Substitutions in a nanobody designed against a four helix bundle protein

The target is a four helix bundle protein from Flavobacteriaceae: MPQIQRSAISIPANIAEGCAKYSQKDFVRFLQISLGSAYELESHIILCEDLNFISSDSAEPIIKNIQKLQQGIASLIKYNRTNH

The starting nanobody is: QVQLQESGGGLVQAGGSLRLSCAASGRRFGSYDAGWFRQAPGKEREFVAAIDRIGISTNYADSVKGRFTISRDNAKNTVYLQMNSLKPEDTAVYYCAAFLWIGGEPILSYWGQGTQVTVSS

Predicted complex (target, then binder):
């Protein structure tokens, strides 16, 4: 199954005076890229655990922290999609 | 190690609905992206739907878009496939799968044994 490729978000030239440099759409795209990086990090840790390069005891706190980061990023994505 | 077991398949009339469940056991299922695949007799296994590990991103095969919905409940270690407006061409064995992706490649995958869905007219 091909993974959806994420591309760098380009911000269109901001025409409105006082508007933030980033649109809400661009911010969501940045968050999606960040979430993908956090997923990839978690995948590497789980692979290392499965290959016995690190113990489950060592992997557990790392995975928990990565999951907290993922959930935080996901909450920001959800908020920005529903509130435009 | 992840073990997957599908349920909810059966015989249904065209236009009907079924909900498949995929129960996971083993460690760290909430860290795996998940998906549904299907295989009709004499054909290759094909992608149906996928959901990321926290449930905010989904993808569907064009043939099922608008009719099927994938979801997951990580507290129950379960992935679902809601299948509406079923057609005879949806007849297949449906497989649940869990994946780890690195660099766009599925480095580890786990598969259930499948559940038969048969759609009659």
């Amino acid at each position: 199954m091909p993974q959806i490729q994420r591309s760098a978000i380009s911000i269109p030239a901001n025409i409105a005076e006082g508007c933030a440099k980033y649109s809400q759409k661009d911010f969501v795209r940045f968050l999606q890229i960040s979430l993908g990086s956090a997923y990839e990090l978690e995948s590497h840790i789980i692979l290392c655990e499965d290959l016995n390069f690190i113990s489950s005891d060592s992997a557990e706190p790392i995975i928990k922290n990565i999951q907290k980061l993922q959930q935080g990023i996901a909450s920001l994505i959800k908020y920005n999609r529903t509130n435009h | 190690q992840v073990q997957l077991q599908e349920s909810g398949g059966g015989l249904v009339q065209a236009g009907g609905s079924l909900r498949l469940s995929c129960a996971a056991s083993g460690r760290r299922f909430g860290s795996y992206d998940a998906g549904w695949f299907r295989q009709a007799p004499g054909k290759e296994r094909e992608f149906v739907a996928a959901i990321d590990r926290i449930g905010i991103s989904t993808n569907y095969a064009d043939s099922v878009k608008g009719r099927f919905t994938i979801s997951r409940d990580n507290a129950k270690n379960t992935v679902y496939l809601q299948m509406n407006s079923l057609k005879p061409e949806d007849t297949a064995v449906y497989y649940c799968a869990a994946f780890l992706w690195i660099g766009g490649e599925p480095i580890l995958s786990y598969w259930g044994q499948g559940t038969q869905v048969t759609v009659s007219s």

The site is a helical surface combining acidic target residues (E40, E42, E49, D50, E60) with Y39, S43 and the nonpolar L35, I46, L47 and I63. All three binder CDR loops reach it. Numbering is sequential along each chain, without an antibody scheme. Every structure, and every gain, loss or lack of change in binding, is computed rather than measured. Each trial alters the parent, meaning the best design so far.

Trial 1. R53->F and Y110->R alter the starting binder. In CDR2, R53 forms a salt bridge with target E42, lies against Y39, and hydrogen bonds to S43 and the Y39 backbone; Y110 in CDR3 grazes target D50. With these substitutions, the predicted interaction is severely undermined. No reliable pose emerges. Phenylalanine cannot supply arginine's charge or hydrogen bonds, a likely cause, although Y110->R may contribute.

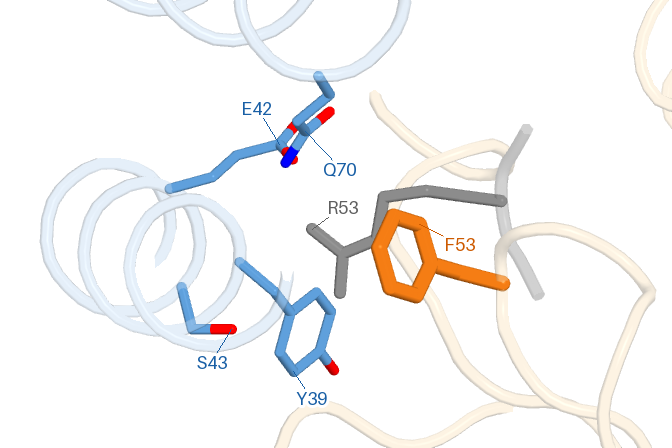
R53->F near target Y39, E42 and S43, with the old side chain gray, the new one orange and target residues blue. Here and below, any dashes link polar atoms that lie close in one sampled model; a bond that most other predictions lack is treated as absent in the text.

Trial 2. L100->F and G104->S both fall in CDR3, where L100 rests on target S43 and I46 and G104 brushes target E40. The variant is predicted to bind less tightly than the parent. F100 keeps leucine's partners and S104 has no steady contact. Binder I54 gains target Q71, but binder I107 loses target L47, suggesting that the added bulk unsettles CDR3.

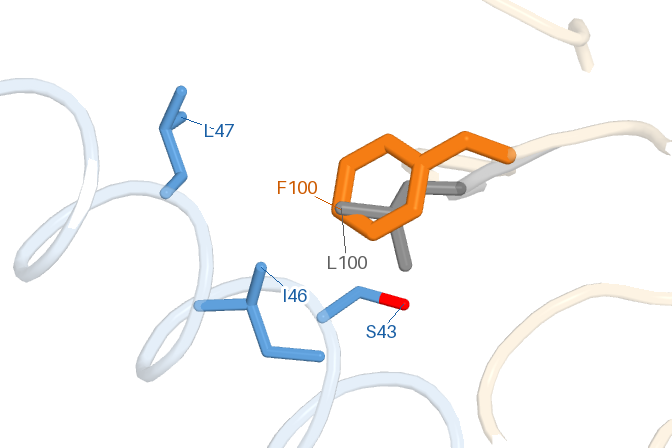
L100->F beside target S43, I46 and L47.

Trial 3. G30->S replaces a CDR1 residue with no steady contact, and L108->R replaces a CDR3 residue at the edge of target D50. The computed verdict is stabilizing for binding, and this variant becomes the parent. S30 hydrogen bonds to target Q67, R108 forms a salt bridge with D50, and binder I102 gains target L47. Both new side chains find complementary polar partners, so either could explain the gain.

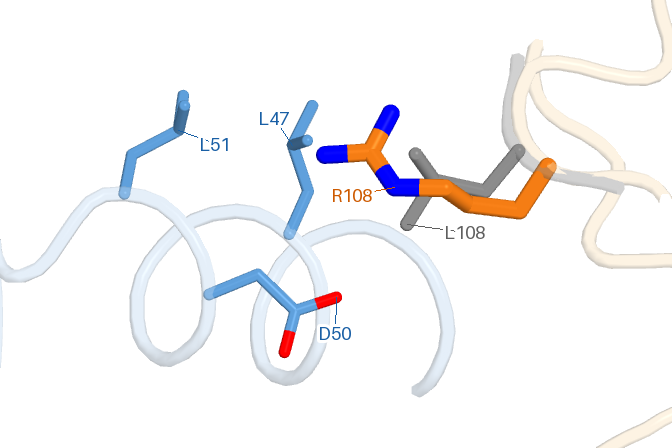
L108->R beside target L47, D50 and L51.

Trial 4. Y32->R changes a CDR1 residue that grazes target I46, while L100->I reshapes the side chain on target S43 and I46. In the model, the pair seems to diminish affinity. R32 only skims I46 and D50, forming no salt bridge. I100 keeps its partners, but binder I102 loses target L47. Branching nearer the backbone may disturb the loop, or R32 may bring charge without a proper partner.

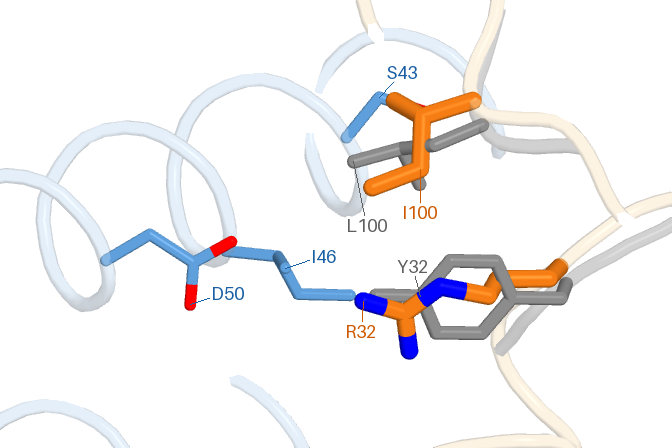
L100->I and Y32->R near target S43, I46 and D50.

Trial 5. R28->K alters a CDR1 arginine that lies across target I46 and I63 and forms salt bridges with E49 and E60. D52->W replaces a CDR2 residue that touches and hydrogen bonds to target Y39. Built from the parent, this variant is predicted to be much the weaker binder. It has no dependable pose. Lysine keeps the charge but lacks arginine's broad hydrogen-bonding head, and tryptophan may crowd Y39; either could be responsible.

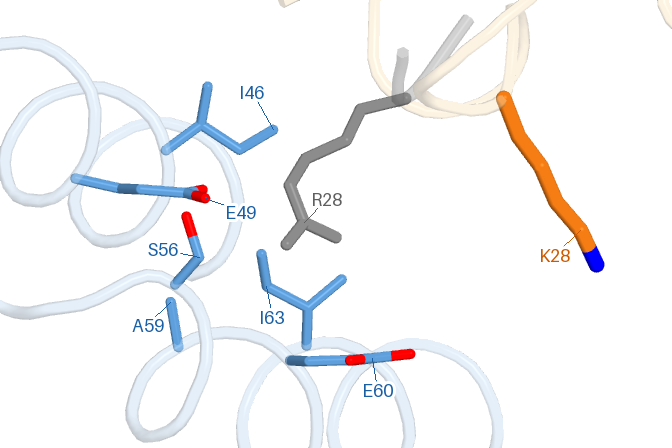
R28->K among target I46, E49, E60 and I63.

Trial 6. R28->G and R53->S remove the binder arginines that pair with target E49 and E60, and with E42, respectively. Predicted binding is sharply down against the parent. The model cannot place the variant with confidence, probably because two loops lose both charge pairing and side-chain packing.

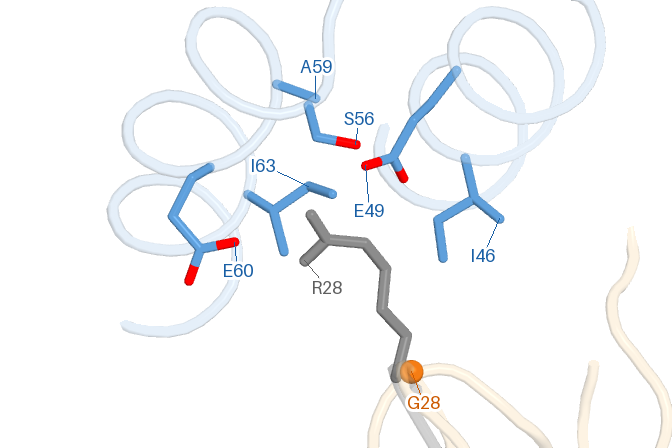
R28->G, laid onto the parent's pose, near target I46, E49, E60 and I63.

Trial 7. D52->N and I54->S change CDR2, where D52 hydrogen bonds to target Y39 and I54 sits against target L35, Y39 and Q70. These substitutions greatly weaken the modelled interaction. N52 is left just grazing Y39, and binder I56 loses target A74. S54 hydrogen bonds to Y39 and CDR1 picks up target S56 and I46, but these gains apparently cannot replace the lost grip around Y39.

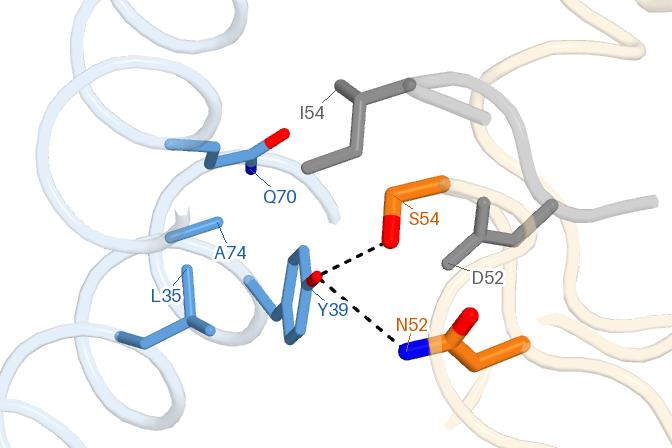
I54->S and D52->N near target L35, Y39, Q70 and A74.

Trial 8. I54->F enlarges the binder side chain against target L35, Y39 and Q70, and L100->P replaces the one on target S43 and I46. The complex is expected to hold far less tightly than the parent's. No trustworthy pose results. Proline may distort the CDR3 backbone, or the rigid ring at 54 may fit poorly.

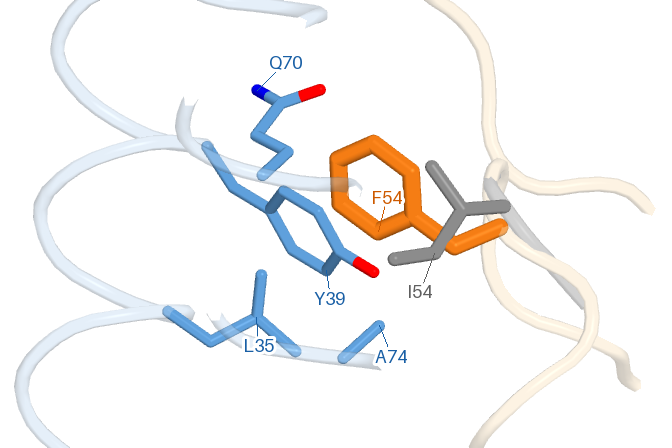
I54->F, laid onto the parent's pose, near target L35, Y39, Q70 and A74.

Trial 9. I56->V shortens a CDR2 residue touching target A74, and W101->V shrinks a CDR3 residue whose backbone hydrogen bonds to target S43. The prediction classes the pair as stabilizing, and it is carried into the new parent. V101 keeps the backbone bond, V56 has no steady contact, and binder S31 gains target I46. The tryptophan ring thus appears dispensable, though the contacts do not clearly explain the improvement.

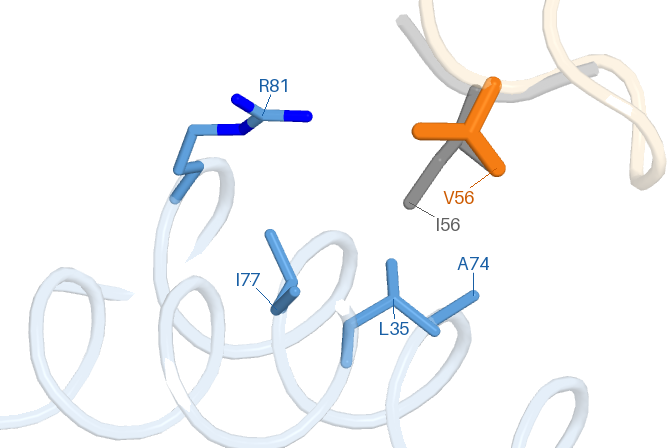
I56->V near target L35, A74, I77 and R81.

Trial 10. I54->S and I102->S replace binder isoleucines, the first against target Y39 and Q70, the second against S43, H44 and L47. The pair appears to reduce computed affinity greatly. S54 only brushes Y39, while S102 hydrogen bonds to target E40 and H44. Binder R108 gains target L47, but the S30 bond to target Q67, the D52 bond to Y39 and the S31 contact with I46 disappear. Serine is probably too small to cover these surfaces.

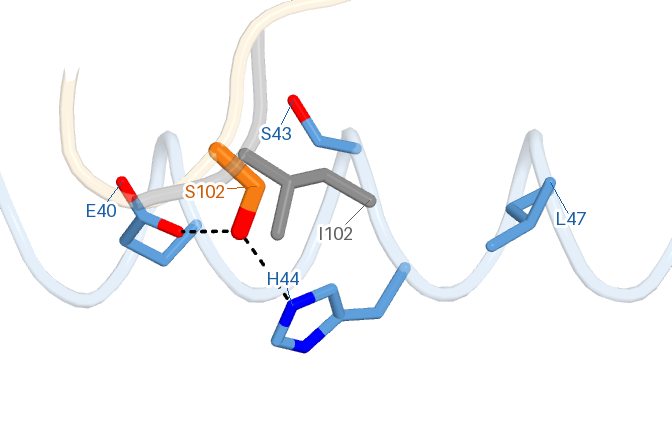
I102->S among target E40, S43, H44 and L47.

Trial 11. R53->N shortens the binder residue that engages target Y39, E42 and S43, and L100->A trims the one on S43 and I46. The resulting variant is a far weaker binder than the parent in the model. Its pose is uncertain. Asparagine is polar but lacks arginine's reach and charge, and alanine likely leaves I46 less covered.

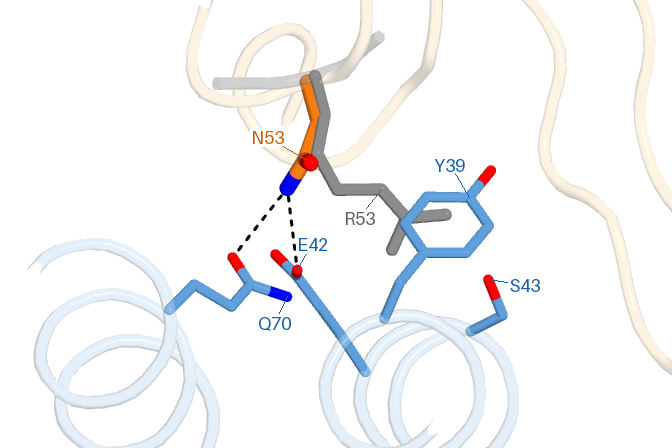
R53->N near target Y39, E42 and S43.

Trial 12. S30->M and R108->S replace the binder residues that bond to target Q67 and D50, respectively. Modelled binding falls relative to the parent. M30 merely skims Q67, S108 has no steady contact, and binder S31 loses target I46. The result supports the value of the polar pairings from trial 3 without separating them.

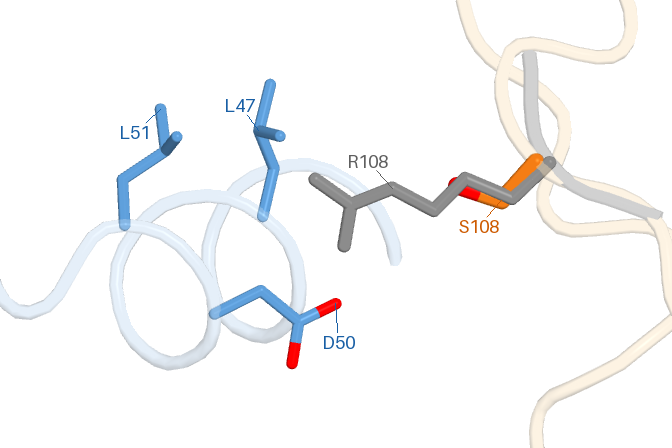
R108->S near target L47, D50 and L51.

Trial 13. I54->Y alters the binder's contact with target Y39 and Q70, and V101->A trims the residue whose backbone bonds to target S43. The predicted interaction is badly undermined. Y54 nevertheless adds target Q71 and A74 and hydrogen bonds to Q70 and, through backbone, K78. Binder V56 gains target L35, A74 and I77, and A101 keeps its bond. In CDR1, however, S30 loses target Q67 and S31 loses I46. The large ring may gain local contact at the expense of overall fit, though the contacts hardly explain so large a drop.

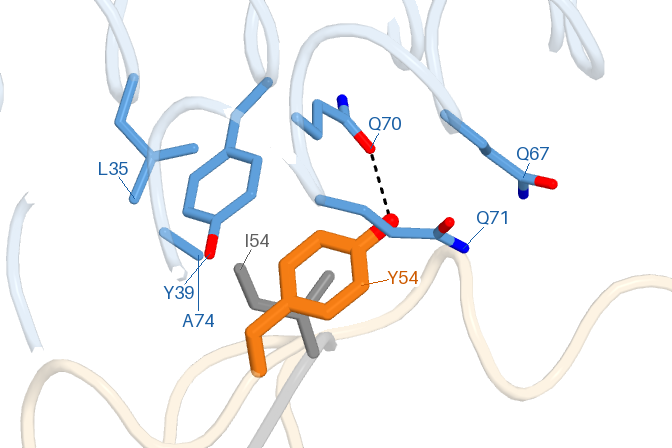
I54->Y among target Y39, Q70, Q71 and A74.

Trial 14. R28->W replaces the binder arginine paired with target E49 and E60, and V101->N changes the side chain at the backbone bond to target S43. The variant is predicted to bind less tightly than the parent. W28 lies against target I46, E60, I63 and K64 and hydrogen bonds to E49, while N101 keeps the backbone bond. The pose shifts: binder L100 and R108 gain target L47 and Q1 bonds to D50, but S30 loses Q67 and S31 packs less well. Aromatic packing seems an incomplete replacement for the salt bridges.

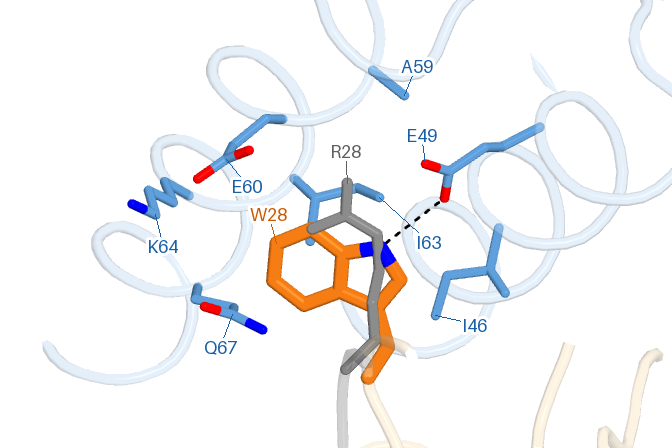
R28->W among target I46, E49, E60, I63 and K64.

Trial 15. S30->F replaces the binder's hydrogen bond partner for target Q67, and R53->W replaces its link to target Y39, E42 and S43. The computed effect is strongly destabilizing. No credible pose is found. Neither ring is likely to reproduce the polar bonds it displaces, and both may crowd the interface.

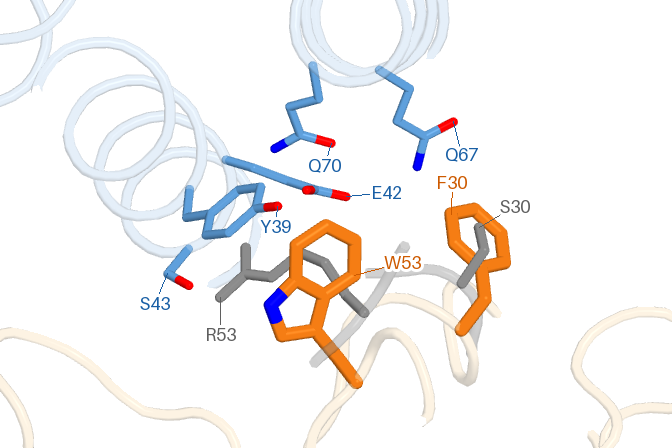
R53->W and S30->F near target Y39, E42, S43 and Q67.

Trial 16. I54->Q changes the binder residue against target Y39 and Q70, and F99->H changes a CDR3 residue with no steady contact. The pair seems to enhance predicted affinity, and the variant becomes the parent. Q54 lies against Y39, Q70 and Q71, hydrogen bonds to Q70 and makes a backbone bond with Y39. Binder V56 gains target L35, A74 and I77; S31 loses I46, but the S30 bond to Q67 survives. Glutamine plausibly offers reach and polarity without a ring's bulk. H99 makes no steady contact, though an indirect contribution is possible.

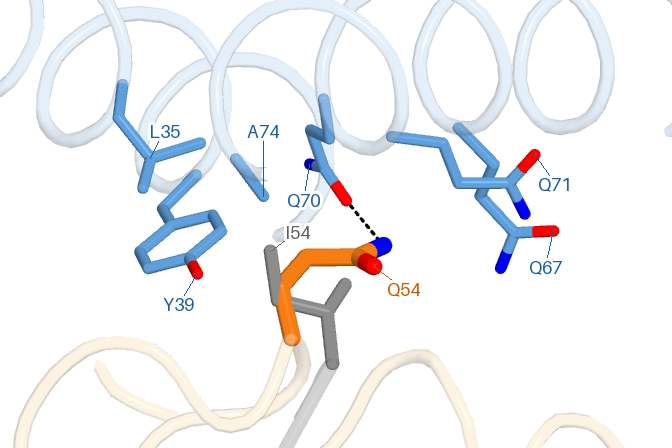
I54->Q among target Y39, Q67, Q70 and Q71.

Trial 17. R28->W and R53->I replace the binder arginines paired with target E49 and E60, and with E42. Expected binding is far below the parent's. W28 repeats its contacts from trial 14, while I53 retains only packing against target Y39. Binder S30 and S31 lose their bonds to target Q67, and new contacts with target L47, E49 and D50 do not compensate. The steeper fall than in trial 14 points to R53->I, although the backgrounds differ.

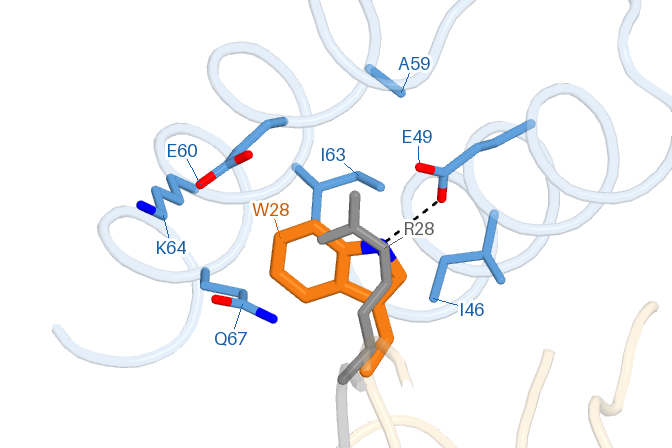
R28->W near target I46, E49, E60, I63 and K64.

The best design is that of trial 16, carrying G30->S, I54->Q, I56->V, F99->H, W101->V and L108->R. It has a confidently modelled interface and is predicted to bind far better than the start.

Its sequence is: QVQLQESGGGLVQAGGSLRLSCAASGRRFSSYDAGWFRQAPGKEREFVAAIDRQGVSTNYADSVKGRFTISRDNAKNTVYLQMNSLKPEDTAVYYCAAHLVIGGEPIRSYWGQGTQVTVSS

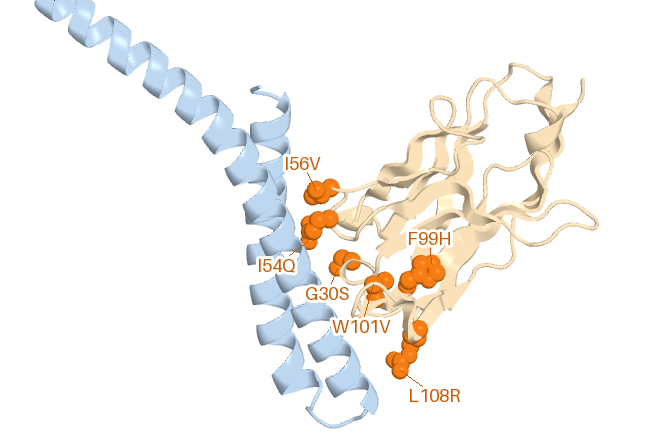
The final complex, with the target pale blue, the binder pale orange and the side chains that differ from the start as orange spheres.

The predictions favor binder arginines facing the target's acids: R27 and R28 at E49 and E60, R53 at E42, and R108 at D50. Every variant lacking R53 fares far worse, and every variant lacking R28 also loses ground, although substitutions always come in pairs. Target Q67 suits the small hydroxyl side chains of binder S30 and S31. Around target Y39 and Q70, the favored binder residues are D52 and a flexible, polar Q54, with V56 reaching the target's nonpolar L35, A74 and I77.

In CDR3, the predictions favor aliphatic L100, I102 and I107 over target S43, I46 and L47. Binder positions 101 and 103 bond through backbone to target S43 and E40, and valine suffices at 101. The models argue against removing the salt bridges, placing bulky residues at 30 or 52, using serine or an aromatic ring at 54, and reshaping L100 or shrinking I102, even when a substitution adds local contacts.